Biochemist: The target is a thioredoxin family protein from Guyparkeria sp., with this sequence: MSDLENVEADLAYMQEQQIPMLLFFHATYCTYCQTVDDEFLQTMAESEEYDGRLIIRRVEIDSELPEIEWQGTSYTPVEFARLQGVELVPEVIYFAPDGKQVVDEIKGVTVPDFYPQYLDKRLRAAERCIEDPTLDVCTDGIDQPRRDLTSTD

The starting design is a 64-residue minibinder: NIITPENADFLATIHIGGRYWDIYWRDGRVRIEADDGRVYEAAAPETDPNEMLDALREFIRQLQ

Structure prediction before any mutation:
């Protein structure tokens, strides 16, 4: 699990492996973000159950570094998060290999004891969306406009 | 009942106007704490977090 640094490199790897990316937005001022990172996401990243099923990337939305290469331009994490419409932390967003967001976001921490189940449920749905992007779950509840890492609209 | 970080069913932090706001939700109510010590409570439906956040964002902007 690492900071997002090169969007196109990650998308290419996801396309090769046919796996989603879990993009985790957090901030230095956010206490509960540390719990999500250290306890839930780190555990997921170290678990053999999830090996080869996703990549996990972080964006620290109040930080200037590391810079994020995206479509030939370097962005700060602050700028990237703003372009993705992220204002609330913690937030988890899943992306498919085609660069489009799949499944609804996990905004904040709802019932913390069940947060790992919410991560797993979204992952399973994202895997289904890679196989069949026409499923309702792939776009139900997604913030509009739908995020697309291959577009700067 | 007073909403606390320990009994909340939803927790988040949002940054608006150069300060951060902690948000705690439970049983149709929301508590918002600014980093300067201001505290607000209101009724919030049990519905979509996006609708709650839009309302809170507007409320916070009107305080500015």
């Amino acid at each position: 699990m690492s900071d997002l640094e090169n969007v196109e490199a990650d998308l290419a790897y996801m396309q090769e492996q046919q796996i989603p990316m879990l993009l985790f937005f957090h901030a230095t001022y956010c206490t509960y973000c540390q719990t999500v990172d250290d306890e839930f996401l780190q555990t997921m990243a170290e678990s053999e159950e999830y090996d080869g099923r996703l990549i996990i990337r972080r964006v620290e939305i109040d930080s200037e570094l590391p810079e994020i290469e995206w479509q030939g331009t370097s962005y700060t994490p602050v700028e990237f998060a703003r372009l993705q419409g992220v204002e609330l932390v913690p937030e988890v967003i899943y992306f498919a290999p085609d660069g489009k967001q799949v499944v609804d976001e996990i905004k904040g921490v709802t019932v913390p004891d069940f947060y790992p189940q919410y991560l797993d449920k979204r992952l399973r749905a994202a895997e289904r969306c890679i196989e069949d992007p026409t499923l309702d779950v792939c776009t139900d509840g997604i913030d509009q406009p739908r995020r697309d890492l291959t577009s700067t609209d | 009942n007073i909403i606390t970080p320990e009994n909340a069913d939803f927790l988040a932090t949002i940054h608006i106007g150069g300060r951060y706001w902690d948000i705690y939700w439970r049983d149709g109510r929301v508590r918002i704490e600014a980093d300067d010590g201001r505290v607000y409570e209101a009724a919030a439906p049990e519905t979509d977090p996006n609708e709650m956040l839009d309302a809170l964002r507007e409320f916070i902007r009107q305080l500015q």

Where do they meet?

Structural biologist: The structures and the effects on binding are all computed predictions, not measurements. The binder's first strand lies along target loops, making backbone hydrogen bonds to Val89, Val109 and Val111, with side chains against target residues including Tyr29, Tyr32 and Leu88. Its first helix faces the target's charged Glu87, Lys107 and Asp143.

Biochemist: Each candidate carries swaps in the binder and is compared with the parent sequence, the best design so far. What does Asp9→His do?

Structural biologist: Asp9, in the first strand, makes a backbone hydrogen bond to target Val111. The candidate ranks about the same, so the parent sequence stays. His9 has no steady contact, and the binder shifts, moving its Phe10 from target Lys107, Gly108 and Thr110 to Cys30 and Tyr32. The gains may offset the losses.

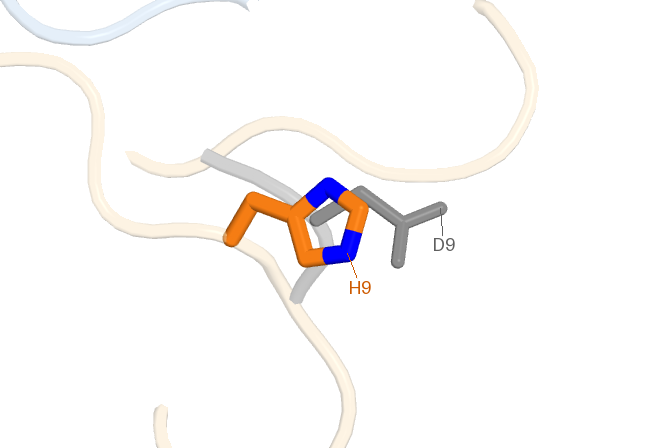
Asp9→His, with the old binder laid onto the new pose, the old side chain gray and the new orange; target residues, blue in close-ups, are too distant to appear here. These views use one predicted model apiece and draw its polar contacts as dashes; some don't hold up in repeat predictions, and the text doesn't count them.

Biochemist: And Asp9→Asn?

Structural biologist: Starting from the same bond to target Val111, this one ranks worse. The model cannot place the binder with confidence, so the contacts don't explain why asparagine differs from histidine.

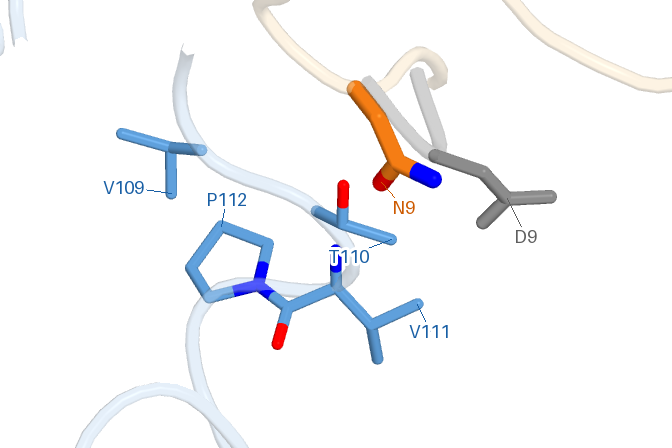
Asp9→Asn laid onto the earlier pose, with target Val109, Thr110, Val111 and Pro112.

Biochemist: What about Asp9→His/Ala12→Val/Arg57→Ala?

Structural biologist: Besides Asp9's backbone bond, this involves Ala12, which rests on target Leu88, and the helix's Arg57, salt-bridged to target Glu87. The candidate is far less likely to bind, by the model, and has no reliable pose. A branched valine might crowd the strand against the target, but the swaps act together here.

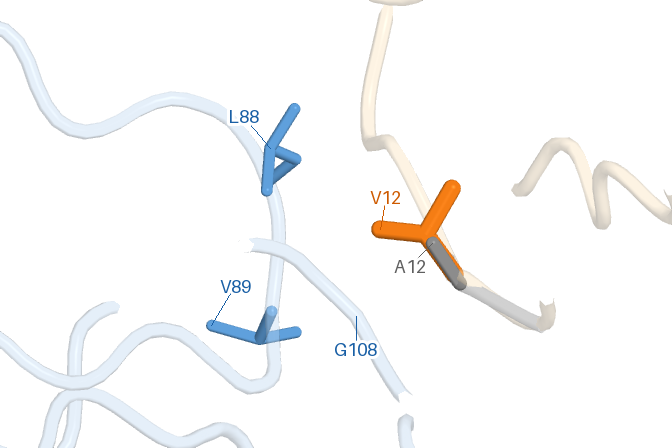
Ala12→Val with target Leu88, Val89 and Gly108.

Biochemist: How does His15→Pro fare?

Structural biologist: His15, further along the first strand, lies against target Tyr29. The candidate outperforms in silico and becomes the parent sequence. Proline still touches Tyr29, and the pose shifts: binder Phe10 leaves target Lys107, Gly108 and Thr110 for Tyr32, binder Pro49 meets target Thr110, and binder Asn50 bonds to the backbone of target Glu105. Proline restricts the backbone, which may favor this seating.

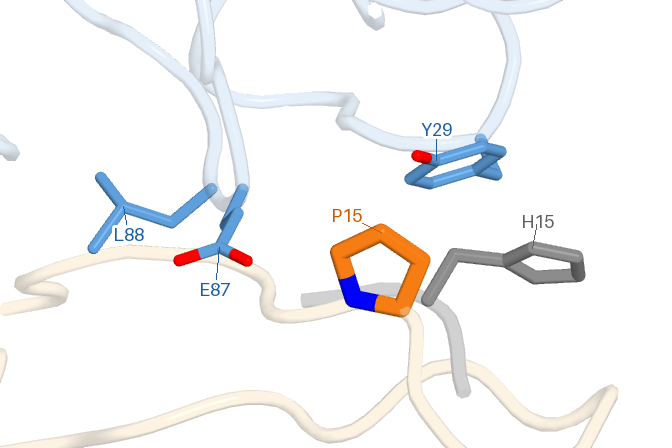
His15→Pro with target Tyr29, Glu87 and Leu88.

Biochemist: What happens with Arg57→Val?

Structural biologist: Arg57 leans on target Glu87 and pairs with its charge. Valine ranks better and is carried forward. It still touches Glu87, while binder Arg61, a helical turn away, takes over the salt bridge. The compact side chain may let the helix settle closer, although binder Asp54 also approaches the similarly charged Glu87.

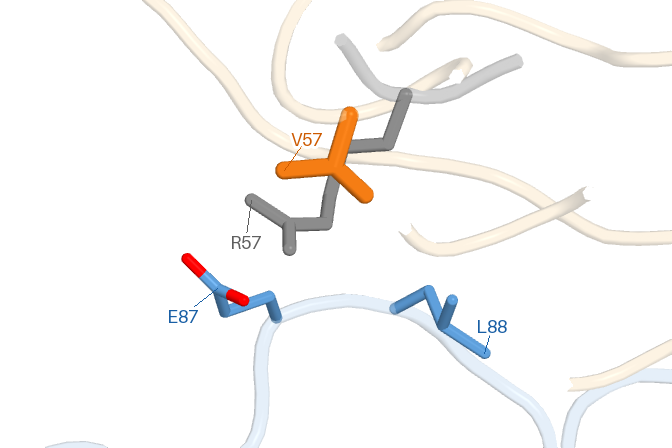
Arg57→Val with target Glu87 and Leu88.

Biochemist: And Ala12→His/Asn50→Arg/Val57→Met?

Structural biologist: Ala12 grazes target Leu88, Val89, Pro90 and Gly108. Asn50, in the helix, hydrogen-bonds to target Asp104 and the backbone of Glu105 and Lys107, and Val57 touches target Glu87. This candidate underperforms badly in silico, with no dependable placement. Every swap adds bulk, so crowding is plausible, though none can be singled out.

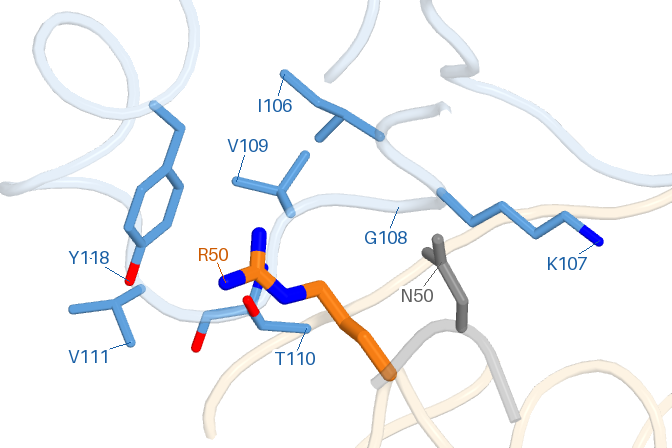
Asn50→Arg laid onto the earlier pose, with target Ile106 through Val111 and Tyr118.

Biochemist: What does Thr13→Phe give?

Structural biologist: Thr13, in the first strand, contacts target Tyr29 and pairs its backbone with that of Val89. The result ranks far worse. No convincing complex emerges; perhaps the ring is too large to fit while the backbones stay paired.

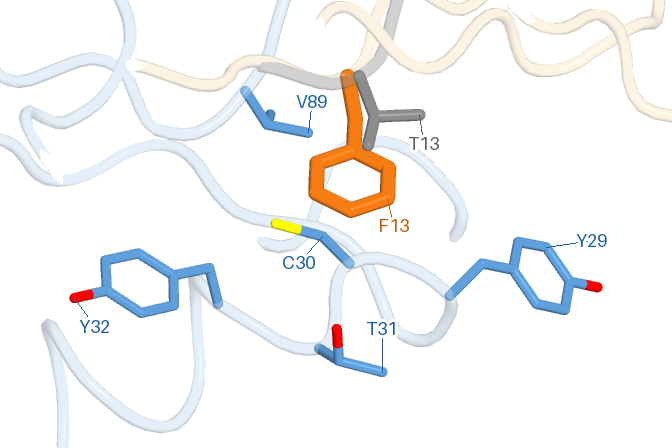
Thr13→Phe with target Tyr29, Cys30, Thr31, Tyr32 and Val89.

Biochemist: How about Val57→Leu?

Structural biologist: Val57 sits against target Glu87. With leucine the design is less likely to bind, by the model. The contact survives, and binder Asp54 is no longer near Glu87's negative charge, which ought to help, so the contacts leave this result unexplained.

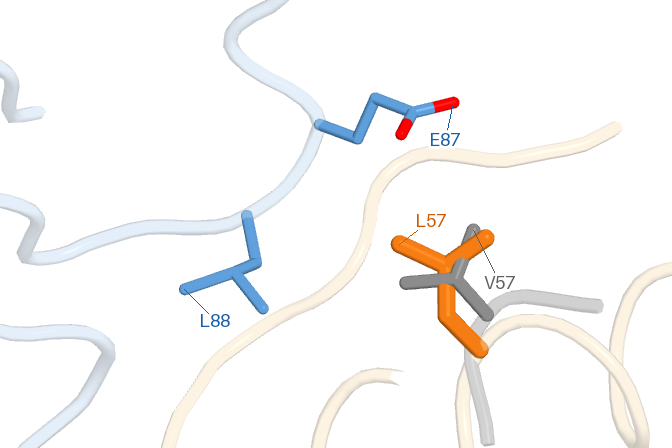
Val57→Leu with target Glu87 and Leu88.

Biochemist: And Leu11→His?

Structural biologist: Leu11, in the first strand, makes a backbone bond to target Val109 and rests on Thr110. Histidine ranks far worse. It keeps the bond but lies against target Tyr32 in a shifted pose. Binder Phe10 loses that tyrosine, and binder Asn50 loses its bonds to target Asp104 and Glu105. New contacts along the strand apparently fail to compensate.

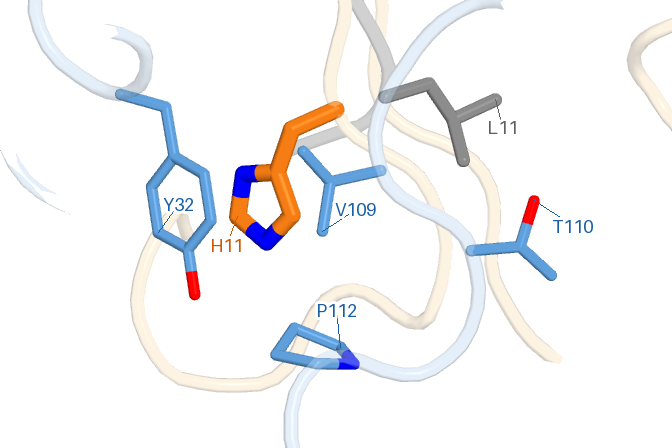
Leu11→His with target Tyr32, Val109, Thr110 and Pro112.

Biochemist: What comes of Ile2→Phe/Thr13→Ile/Tyr20→Leu?

Structural biologist: Ile2 is a loop residue without steady target contact. Thr13 and the second strand's Tyr20 both touch target Tyr29. The combination is more likely to bind, by the model, and becomes the parent sequence. Ile13 keeps Tyr29 and the Val89 backbone bond and adds target Cys30, Leu20 stays on Tyr29, and Phe2 makes no lasting contact. Isoleucine is branched like threonine, which suits a strand, but more hydrophobic, which may suit this patch. Still, the credit belongs to the set.

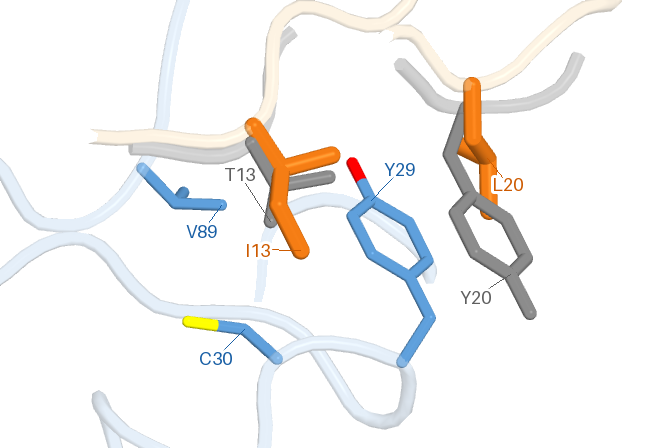
Thr13→Ile/Tyr20→Leu with target Tyr29, Cys30 and Val89.

Biochemist: What about Asn50→Ile?

Structural biologist: Asn50 lies against target Lys107 and bonds to Asp104 and the Glu105 and Lys107 backbone. The swap underperforms by a wide margin in silico. Isoleucine retains only the packing against Lys107. Its side chain cannot hydrogen-bond, which probably accounts for the drop.

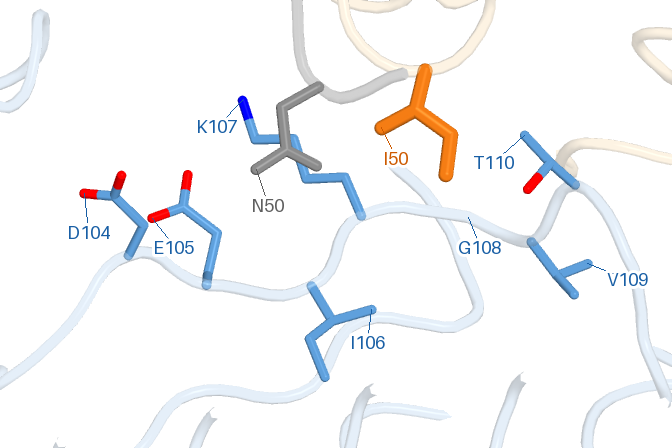
Asn50→Ile with target Asp104 through Thr110.

Biochemist: And Asp9→Glu/Ala43→Pro/Val57→Leu?

Structural biologist: In this parent sequence, neither Asp9 nor the fourth strand's Ala43 holds a steady target contact, while Val57 touches target Glu87. The candidate is about level in silico and is not kept. Glu9 brushes target Thr110 and Pro112, Pro43 has no steady partner, and Leu57 keeps Glu87. Binder Phe10 gains target Cys30 and Val109, which might offset a cost from the leucine.

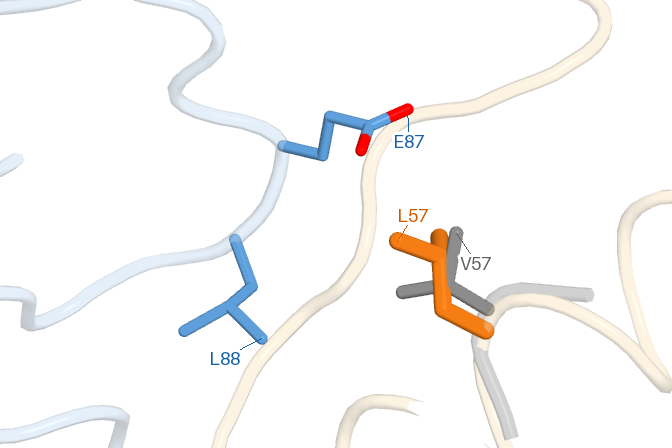
Val57→Leu with target Glu87 and Leu88.

Biochemist: How does Leu20→Ser do?

Structural biologist: Leu20 lies against target Tyr29. Serine ranks worse. It hardly reaches the tyrosine, suggesting that a small polar group offers the ring too little surface.

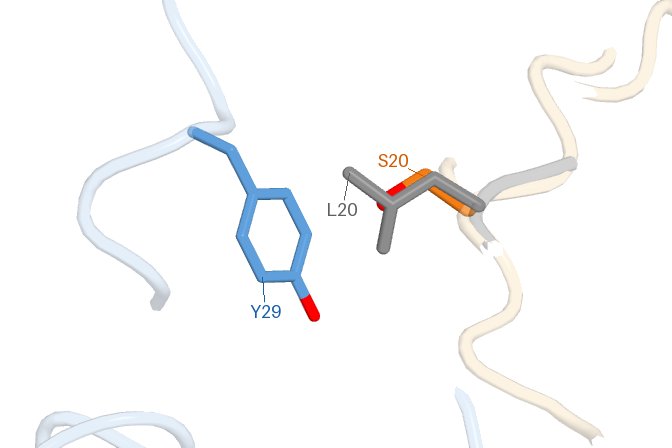
Leu20→Ser with target Tyr29.

Biochemist: What does Asn50→Gln do?

Structural biologist: Asn50 has its bonds to target Asp104, Glu105 and Lys107. Glutamine makes the design far less likely to bind, by the model. It keeps the packing and backbone bond at Lys107 but loses the other bonds. The amide is the same, so the extra methylene probably carries it out of position.

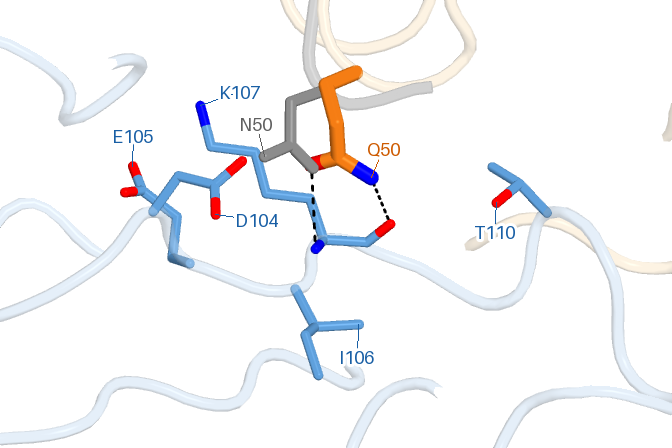
Asn50→Gln with target Asp104 through Lys107 and Thr110.

Biochemist: And Leu11→Ala?

Structural biologist: Leu11 touches target Thr110 and pairs with the Val109 backbone. This candidate ranks far worse. Alanine keeps the pairing and meets target Tyr32 as the binder shifts. Binder Phe10, Pro49 and Val57 lose target Tyr32, Thr110 and Glu87 respectively, despite gains elsewhere on the strand. Since histidine also shifts the pose, leucine's size and shape may set how the binder sits.

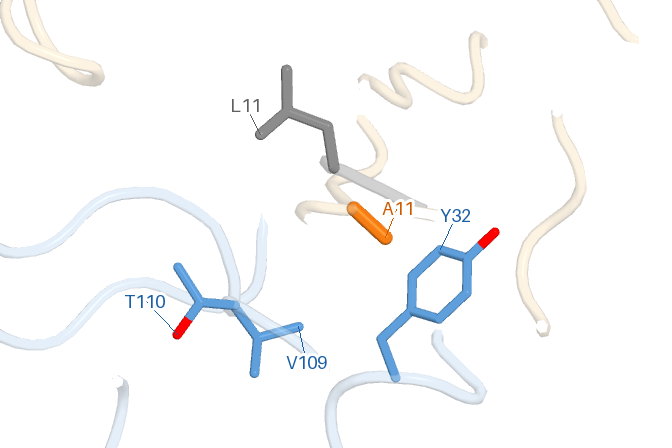
Leu11→Ala with target Tyr32, Val109 and Thr110.

Biochemist: What happens with Leu20→Phe/Trp25→Ser/Asn50→Ala?

Structural biologist: Leu20 contacts target Tyr29, Trp25 on the same strand skims target Thr110, and Asn50 bonds to the target loop around Glu105. The set heavily underperforms in silico. Phe20 holds Tyr29, Ser25 has no steady contact, and Ala50 only grazes target Lys107. The lost hydrogen bonds are a likely cause, given the single swaps at position 50, but the other changes may contribute.

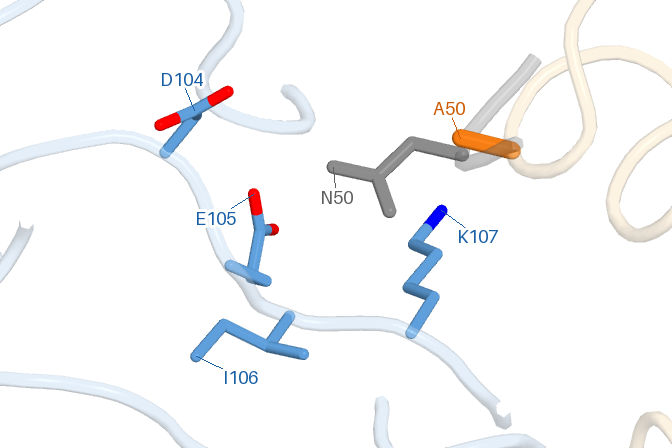
Asn50→Ala with target Asp104 through Lys107.

Biochemist: How about Ala12→Gln/Ile13→Met/Pro15→Val?

Structural biologist: Ile13 contacts target Tyr29, Cys30 and Val89. Ala12 lightly touches target Leu88 through Pro90 and Gly108, as Pro15 does target Tyr29, Ile61, Glu87 and Leu88. The candidate ranks far worse, and its placement is uncertain. Every candidate enlarging Ala12 has done poorly, hinting at limited room, but none changes it alone.

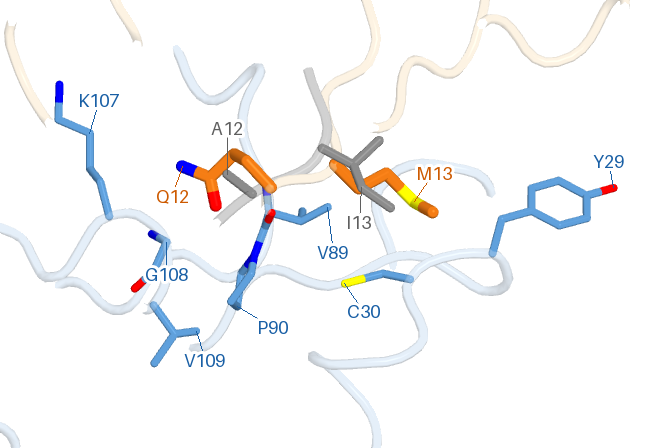
Ala12→Gln/Ile13→Met with target Tyr29, Cys30, Val89, Pro90 and Lys107 through Val109.

Biochemist: And Leu11→Tyr/Ile14→Met/Asp54→Arg?

Structural biologist: Leu11 meets target Val109 and Thr110, and Ile14 brushes target Glu87 and Leu88. Asp54, in the helix, forms a salt bridge with target Lys107 while lying near target Asp143. By the model, this design is far less likely to bind, and it yields no trustworthy pose. Tyrosine may unseat the strand and arginine may repel Lys107, but their effects cannot be separated.

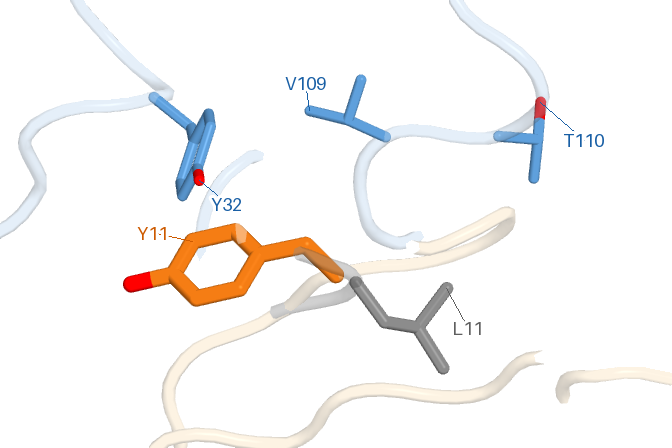
Leu11→Tyr with target Tyr32, Val109 and Thr110.

Biochemist: Which design comes out best overall?

Structural biologist: The one carrying Ile2→Phe/Thr13→Ile/His15→Pro/Tyr20→Leu/Arg57→Val. It ranks far better than the start, and its interface is predicted with confidence. Its sequence is: NFITPENADFLAIIPIGGRLWDIYWRDGRVRIEADDGRVYEAAAPETDPNEMLDALVEFIRQLQ

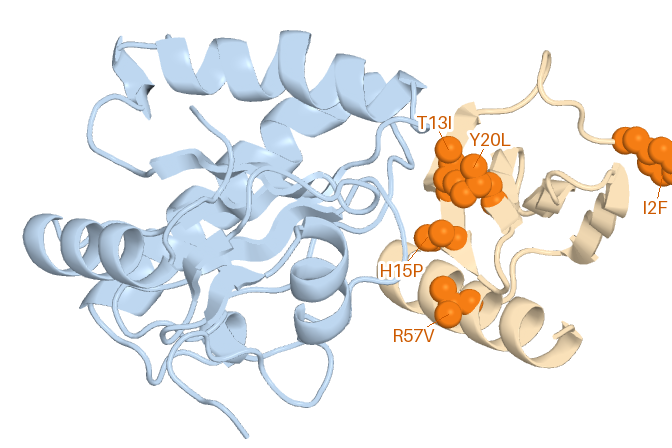
The whole final complex, with the target pale blue, the binder pale orange and side chains that differ from the start as orange spheres.

Biochemist: So what does this target want from a binder?

Structural biologist: The predictions favor a strand whose backbone pairs with target Val89 and Val109, presenting hydrophobic side chains of fitting size. That means leucine at binder position 11 against target Thr110, phenylalanine at 10 against target Tyr32 and Pro90, and isoleucine at 13 with leucine at 20 around target Tyr29. Proline is preferred to histidine at 15.

On the binder's helix, they favor asparagine at 50, bonding to target Asp104, Glu105 and Lys107, and a compact valine at 57. Binder Leu53 covers target Leu88, while binder Asp54 and Arg61 pair with target Lys107 and Glu87 respectively.

They argue against replacing binder Asn50, even with glutamine, and against histidine or alanine at 11, phenylalanine at 13 and serine at 20. Keeping position 12 small also looks prudent, though that rests only on combined swaps.